Researcher: A tryptophan on a helix of the target, a D-glucuronyl C5-epimerase C-terminal domain-containing protein, marks the site for this 94-residue minibinder.

The target sequence is: MTALAPIRPWHGVFEPLWWAAGALRKELLDFRFDYPVEVVPAAGAKASLHYYVYSDRLFFDAMEPDADGIPIQRSRQFHTYNPAYIAWYGLMSLERSLRQDVSRQAIAMRQADWLRNHAVARADGSVVWPFTVDWDEGACRLKAPWISAMVQGLAISLLVRAYRITGETELLDQCRGAAVVFARTVADGGVRTIEEGHVVYEEYPGVPSPRVLDGYLFSLLGLYDLATETSDPAIRRLFDEGIDGLTHNLPFWDYKGKWSWYGSHGYLCPPHYHNLNCVLLSSLASLTGEPALQRYADAWTPAHLTAFGRAEVFLFFMLTKNRSRLRHLLRRRTHDHAA

The starting design is: DDLFSILLSDDFDLSAAYEAVVEEFEEQGNDNFDLLKDYLDERSGGEITDSDMLQLLLFYLFYPDYSGYGFLYGFFGYNSDSSYSRFVRDYMRR

Predicted starting complex, target first:
């Protein structure tokens, strides 16, 4: 008890320095280079119910299902059904059912049923799961309703597996409709952009383009699942275009061959996003045989970092994160002055 | 690099940055920010000093639950509000 009392009375010039040191210490303790996600190799086989990546932590730490077993995204500003959460919860529950708890298949199917029943058919023949809350992603402002390549990809992946279980062709028809937006530009209400002369699919389809990598990778896996299930050359072409764009644009997300940038936001990935990028990229490399995808997945492996490399990555993560947050504040101030 | 050039600029306005932080957290809602702001307001008697503004700016910059981590932030269980809440409460128990 006495060791704590002497800290209390000092409120002078050094108080902001003590605060900064404490906050930095907390960030360091929370910054984990290894995050427990795994590649599931069996996912690549036709008729497989496995998904490409698995983590108990991603599944159980974040999800609070409602009375009907459907996860709700809860924040101070809103409570909403998030179709990416729902698709992910379904995929992780299905994987859990294959490993040890067969009863989880019913939970997975409940998520698939939610997606089937809340799909929105648009006049252009597309099927979407729009977000119902406004969202700012870096400098990109998205007004509800908005769609995401990641949601479309995750939903396709779950609905294809539900089709493999039930044989219900409606599920596959919805997946075909969900793929339509990959052929449509952001300006035309789709998720397709052109970067460095190549197709890229956007998790956040707005202006300026956020170019988030993990959502792009999830979207490609959904296209792969559908192309494999249908043998439809038009869907295969959407996948192939996206892989071509990924292969040519990978340098955009590369930090010195050792870590990944989150997107166009100007900061390095926190470790859980970086580790997810690695396992998703490794899965796509295995499915496509593309050497560039495997080279980046290998190069970004956190186990290759020395202690000095880890210190560098953490330092640059903190600097670029704080720079990005400060730039956001300054954009906000400039906007207010103009008003 | 760019961070330090911005913060050390002769043009940097701490009061404007503080006001932007307050507006951001009022729009988002943040219990740890509310706790810290209430603590500093009570301690200062309602007259926020440069030191208080700097503390709130540093809280914002180091806050790990930044919305810019993407819409899937909750997937990863990366809600370190509990660890930051403990740090804030430990600071304020003085």
């Amino acid at each position: 008890m006495t060791a704590l009392a002497p800290i209390r009375p000092w409120h002078g010039v050094f108080e902001p320095l003590w605060w900064a040191a404490g906050a930095l210490r907390k960030e360091l303790l929370d910054f984990r280079f290894d995050y427990p996600v795994e590649v599931v190799p069996a996912a690549g086989a036709k008729a497989s119910l496995h998904y490409y990546v698995y983590s108990d932590r991603l599944f159980f730490d974040a999800m609070e299902p409602d009375a009907d077993g459907i996860p709700i995204q809860r924040s101070r500003q809103f409570h909403t059904y998030n179709p990416a959460y729902i698709a992910w919860y379904g995929l992780m529950s299905l994987e859990r059912s294959l490993r040890q708890d067969v009863s989880r298949q019913a939970i997975a199917m409940r998520q698939a049923d939610w997606l089937r029943n809340h799909a929105v058919a648009r006049a252009d023949g597309s099927v979407v799961w729009p977000f119902t809350v406004d969202w700012d992603e870096g400098a990109c402002r998205l007004k509800a309703p908005w769609i995401s390549a990641m949601v479309q990809g995750l939903a396709i992946s779950l609905l294809v597996r539900a089709y493999r279980i039930t044989g219900e062709t409606e599920l596959l028809d919805q997946c075909r409709g969900a793929a339509v937006v990959f052929a449509r530009t952001v300006a035309d209400g789709g998720v397709r952009t052109i970067e460095e002369g190549h197709v890229v699919y956007e998790e956040y389809p707005g202006v300026p383009s956020p170019r988030v990598l993990d959502g792009y990778l999830f979207s490609l896996l959904g296209l792969y699942d559908l192309a494999t299930e249908t043998s439809d050359p038009a869907i295969r072409r959407l996948f192939d275009e996206g892989i071509d764009g990924l292969t040519h644009n990978l340098p955009f997300w590369d930090y010195k061959g050792k870590w990944s940038w989150y997107g166009s936001h100007g900061y390095l990935c926190p470790p859980h996003y970086h580790n997810l990028n690695c396992v998703l990229l490794s899965s796509l490399a295995s499915l496509t045989g593309e050497p560039a995808l495997q080279r980046y997945a290998d190069a970004w492996t956190p186990a290759h970092l020395t202690a000095f490399g880890r210190a560098e990555v953490f330092l640059f993560f903190m600097l670029t994160k704080n720079r990005s947050r400060l730039r956001h504040l300054l954009r906000r101030r400039t906007h207010d002055h103009a008003a | 690099d760019d961070l330090f050039s911005i913060l050390l600029s002769d043009d940097f306005d701490l009061s404007a940055a503080y006001e932007a932080v307050v507006e951001e957290f009022e729009e988002q809602g943040n219990d740890n920010f509310d706790l810290l702001k209430d603590y500093l307001d009570e301690r200062s008697g309602g007259e926020i000093t440069d030191s208080d503004m700097l503390q709130l700016l540093l809280f914002y910059l180091f806050y790990p639950d930044y919305s810019g981590y993407g819409f899937l932030y909750g997937f990863f269980g990366y809600n370190s509000d509990s660890s930051y809440s403990r740090f804030v409460r430990d600071y304020m128990r003085r």

Modeller: That is Trp19, which meets binder Leu36, Leu58, Phe59 and Tyr91. Elsewhere, a binder loop reaches target Tyr85 and Tyr204. Every structure and binding effect here is predicted, with no binder made or tested.

Researcher: What is your verdict on F59V with Y69F: a help, a hindrance, or neither?

Modeller: A large predicted hindrance. Binder Phe59 originally rests on target Trp19, and binder Tyr69 on target Tyr267 and Pro270. The variant loses a ring and a hydroxyl, respectively, and cannot be placed reliably. Either loss could matter.

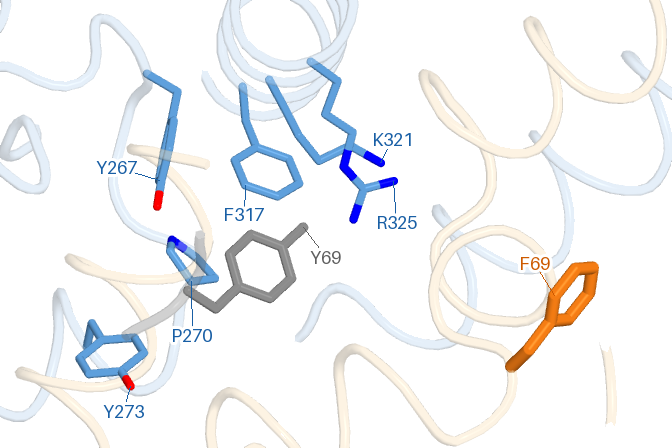
Y69F overlaid on the earlier pose near target Tyr267 and Pro270, with the old side chain gray, the new orange and target residues blue. Throughout, dashed lines are the polar contacts of just the one model drawn; the text goes by what most predictions agree on, which may be fewer bonds.

Researcher: Does F12Y with E24K impair binding?

Modeller: Yes, predicted binding is severely impaired, with no dependable pose. Binder Phe12 only grazes target Leu326, but binder Glu24 forms a salt bridge with target Arg332. Lysine may turn that attraction into repulsion.

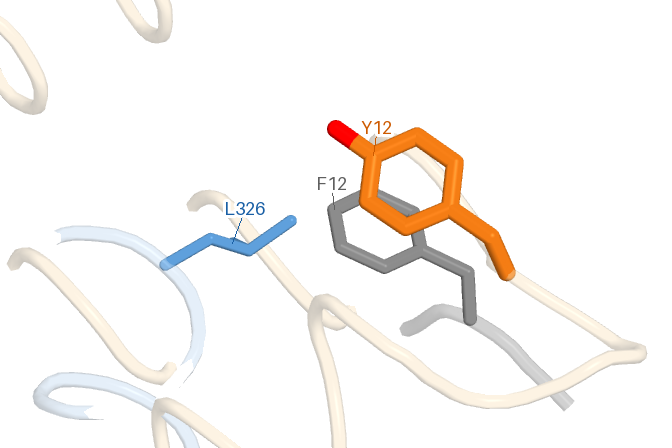
F12Y overlaid on the earlier pose, beside target Leu326.

Researcher: Q28S with F71I: keep or toss?

Modeller: Toss; modelled binding worsens greatly, and placement is uncertain. Binder Gln28 touches target Gln77, while binder Phe71 nestles among target Phe131, Trp135 and Tyr204. Smaller side chains may leave gaps there.

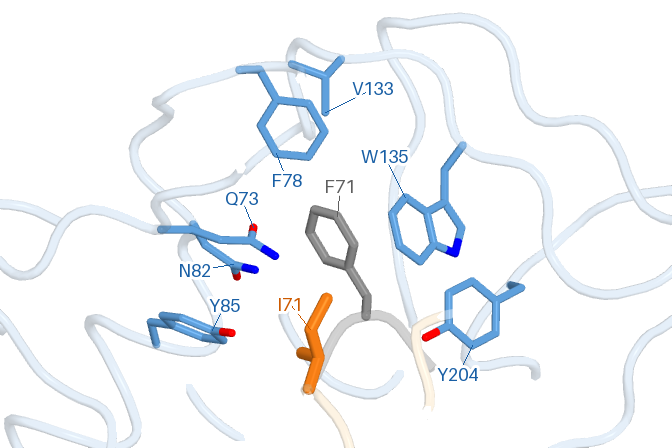
F71I overlaid on the earlier pose, near target Trp135 and Tyr204.

Researcher: Were the binder to carry Y66E and L72V, how would it fare?

Modeller: Likely far worse than the working design, with no clear pose. Binder Tyr66 has no lasting contact, whereas binder Leu72 meets target Tyr85 and Met150. Valine may fall short, or the added charge may disturb the loop.

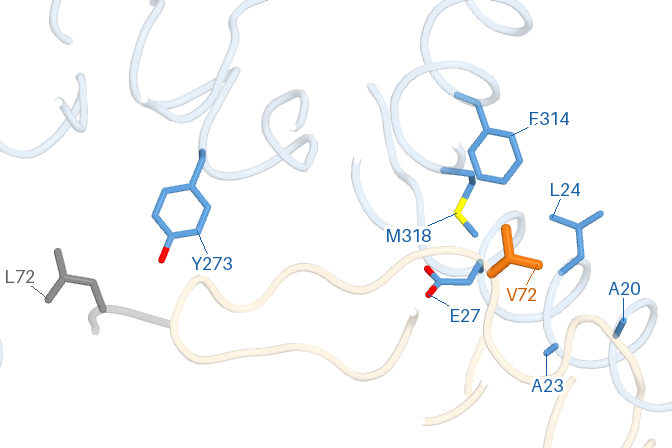
L72V overlaid on the earlier pose, with target Leu24, Tyr273 and Met318.

Researcher: Are G74V and F75Y a help, a hindrance, or neither?

Modeller: A major hindrance in the prediction, which leaves the pose unresolved. Binder Gly74 makes a backbone hydrogen bond with target Tyr85, and binder Phe75 lies against target Tyr85 and Trp88. Valine may restrict the loop, and burying a hydroxyl could be costly.

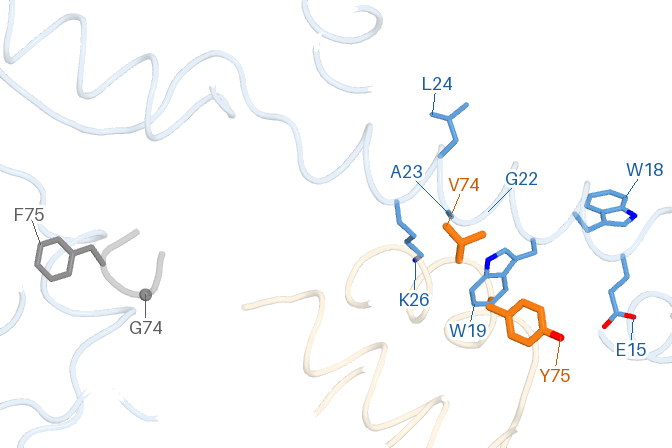
G74V and F75Y overlaid on the earlier pose, with target Trp18, Trp19 and Ala23.

Researcher: Does E24F with Y84L weaken binding?

Modeller: Yes, computed binding drops sharply, without a trustworthy pose. Phenylalanine cannot keep the salt bridge to target Arg332, and leucine removes the ring lying against target Ala23 and Lys26. Either may contribute.

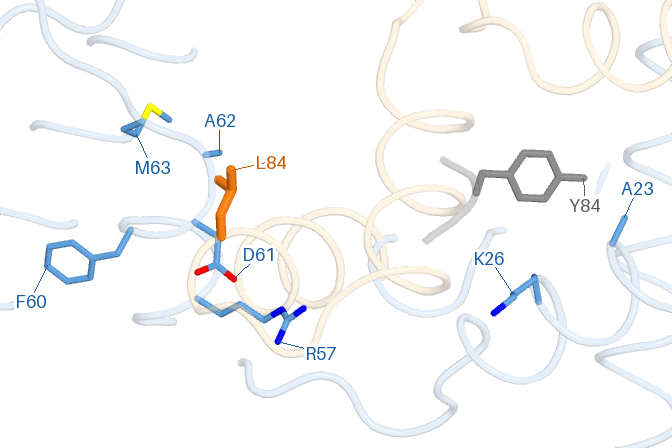
Y84L overlaid on the earlier pose, near target Ala23 and Lys26.

Researcher: D65S with Y78R: keep or toss?

Modeller: Keep; predicted binding improves, and this becomes the working design. In the binder loop, Asp65 only brushes target Arg325, whereas serine meets target Pro270 and Phe317 and makes a backbone hydrogen bond with target Glu27. Binder position 78 trades contact with target His272 for a salt bridge to target Glu64. Together these gains plausibly outweigh lost backbone bonds to target Tyr35 and Tyr262.

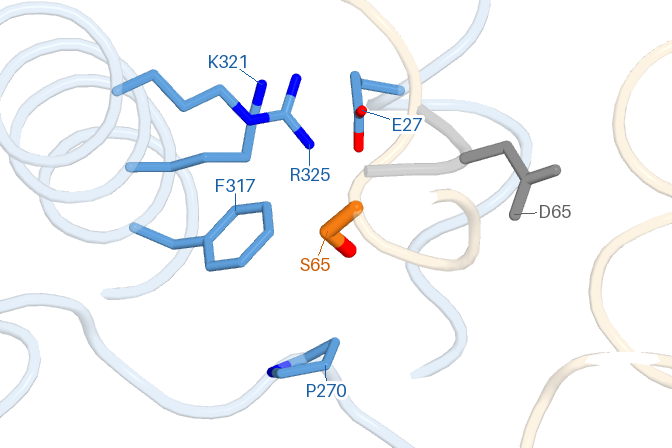
D65S near target Glu27, Pro270 and Phe317, with the old binder overlaid on the new pose.

Researcher: How would the binder fare with Y84F and Y91E?

Modeller: Likely far worse than the working design, and its placement is unclear. Binder Tyr84 and Tyr91 both touch target Trp19, and the latter hydrogen-bonds to target Glu15. Glutamate may repel that acid, though the hydroxyl lost at binder position 84 could also matter.

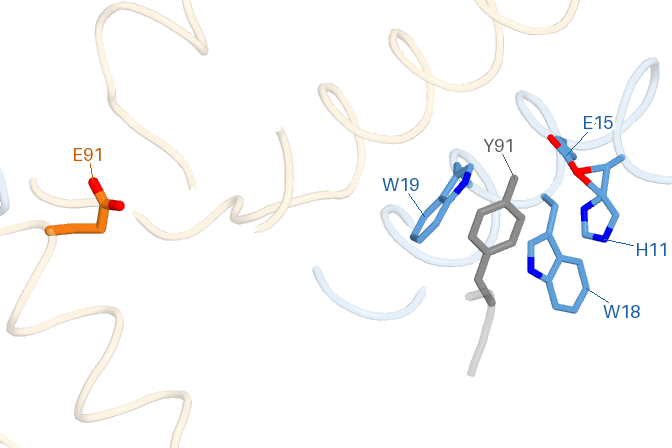
Y91E overlaid on the earlier pose, near target Glu15, Trp18 and Trp19.

Researcher: Your verdict on E27D with F75L?

Modeller: A large computed hindrance, with no settled pose. Binder Glu27 pairs with target Arg332, and binder Phe75 contacts target Met63 and Tyr85. The substitutions preserve charge and hydrophobicity, so reach or shape may be the problem.

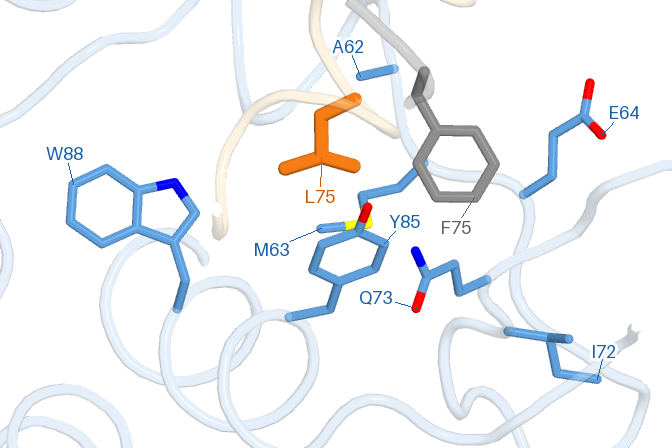
F75L with target Met63, Tyr85 and Trp88.

Researcher: Does F62Q with F71Y impair binding?

Modeller: Yes, it is predicted to. Binder Phe62 covers target Ala20, Ala23 and Met318, a nonpolar patch that probably suits glutamine poorly. Of these, glutamine keeps only Ala20, while adding a backbone bond with target Lys321. The pose shifts, and binder position 71 loses its faint contact with target Tyr85 and Tyr204.

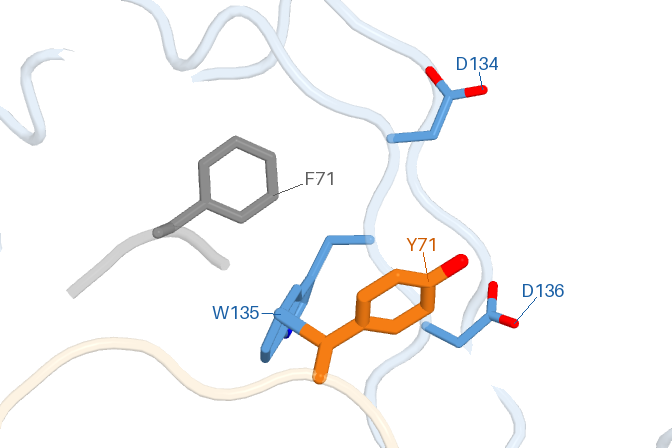
F71Y near target Trp135, with the old binder overlaid on the new pose.

Researcher: L57G with Y84R: keep or toss?

Modeller: Toss; expected binding is much weaker, and the pose is uncertain. Binder Leu57 hardly reaches target Leu329, but glycine may destabilize the binder helix. Arginine replaces a ring beside target Trp19 and Lys26, and may repel the lysine.

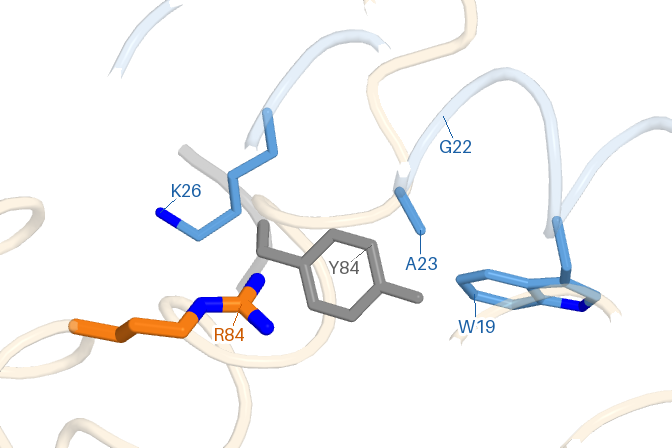
Y84R overlaid on the earlier pose, near target Trp19 and Lys26.

Researcher: Were the binder to carry Y39W and L61G, how would it compare?

Modeller: Likely far worse, with no reliable placement. Binder Tyr39 lacks a stable contact, but binder Leu61 sits against target Asn322, Arg325 and Leu326. Glycine removes that side chain and may loosen the helix.

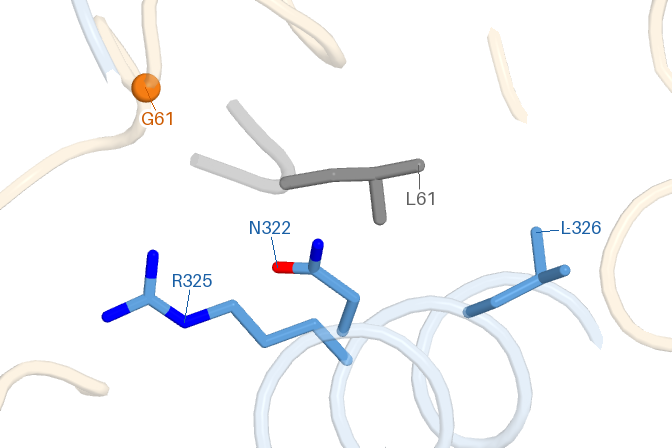
L61G overlaid on the earlier pose, near target Asn322, Arg325 and Leu326.

Researcher: Is L61V with S83A a help, a hindrance, or neither?

Modeller: A severe predicted hindrance, again without a clear pose. Valine is shorter and less suited to helices than leucine, so it may fit that same patch poorly. Alanine also removes binder Ser83's hydrogen bond to target Lys26.

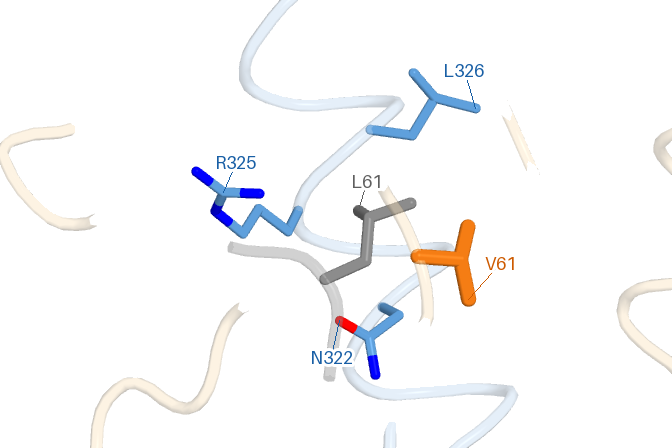
L61V with target Asn322, Arg325 and Leu326.

Researcher: Does Q55V with L72F impair binding?

Modeller: No, predicted binding improves, and both join the working design. Binder Leu72 touches target Tyr273, whereas phenylalanine enters a pocket including target Phe131, Met150, Val151 and Tyr204. Binder Val55 stays against target Pro16 and Trp19, giving up glutamine's hydrogen bond to the latter. Filling the pocket may explain the gain, but neither substitution appears alone.

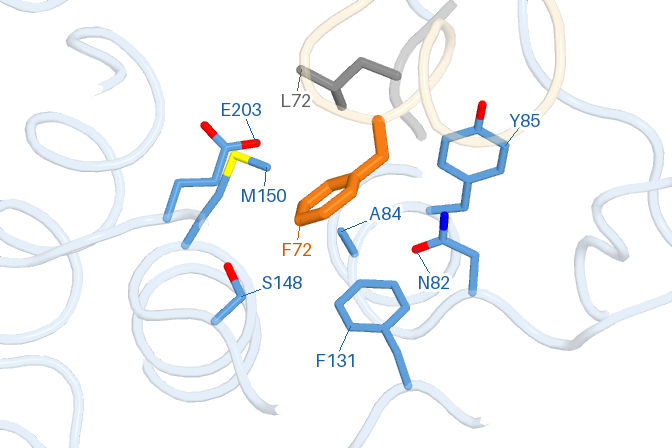
L72F with target Tyr85, Phe131 and Met150.

Researcher: L58F with Y84W: keep or toss?

Modeller: Keep both; modelled binding improves. Binder Phe58 retains leucine's contacts with target Pro16 and Trp19 and adds target Ala20. Binder Tyr84 by now only skims target Trp19, Lys26 and Glu27, whereas tryptophan lies against them and hydrogen-bonds to the glutamate. Larger rings probably cover this helix better. The pose also shifts, bringing binder Phe75 against target Trp88 but separating binder Leu36 from target Trp19.

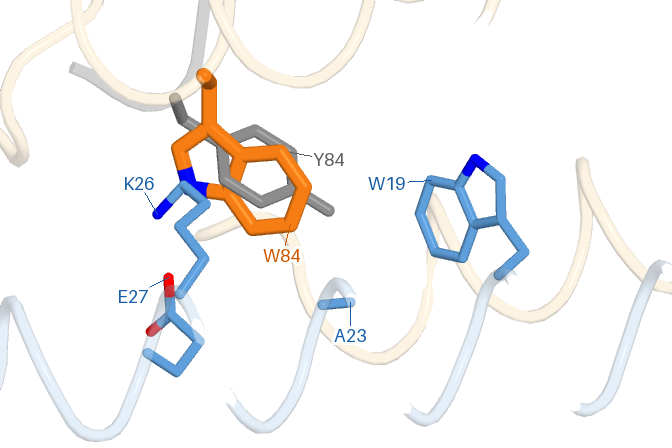
Y84W with target Trp19, Lys26 and Glu27.

Researcher: Which design is best overall?

Modeller: The one carrying Q55V, L58F, D65S, L72F, Y78R and Y84W, predicted to be far better than the start.

Its sequence is: DDLFSILLSDDFDLSAAYEAVVEEFEEQGNDNFDLLKDYLDERSGGEITDSDMLVLLFFYLFYPSYSGYGFFYGFFGRNSDSSWSRFVRDYMRR

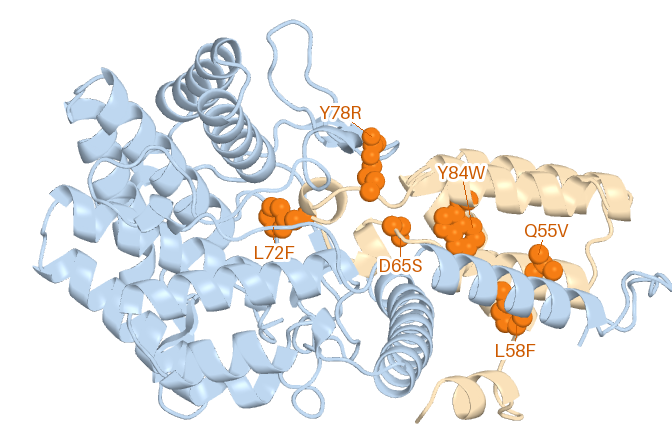
The final complex, with the target pale blue, the binder pale orange and the changed side chains as orange spheres.

Researcher: What does this target want from a binder?

Modeller: The predictions favor aromatic side chains at binder positions 58, 59, 62, 84 and 91, along the target's Trp19 helix, and phenylalanines at 71, 72, 75 and 76 in the pocket-filling loop. They also favor binder Leu61 against target Leu326, with small residues at binder positions 55 and 65. Polar partners complete the fit: binder Glu24 and Glu27 with target Arg332, binder Arg78 with target Glu64, and binder Ser83 with target Lys26.

They argue against shrinking the hydrophobic contacts or making them polar, introducing like charges face to face, and putting glycine in the helix at binder positions 57 and 61. Because the substitutions come in pairs, each position's preference remains an inference.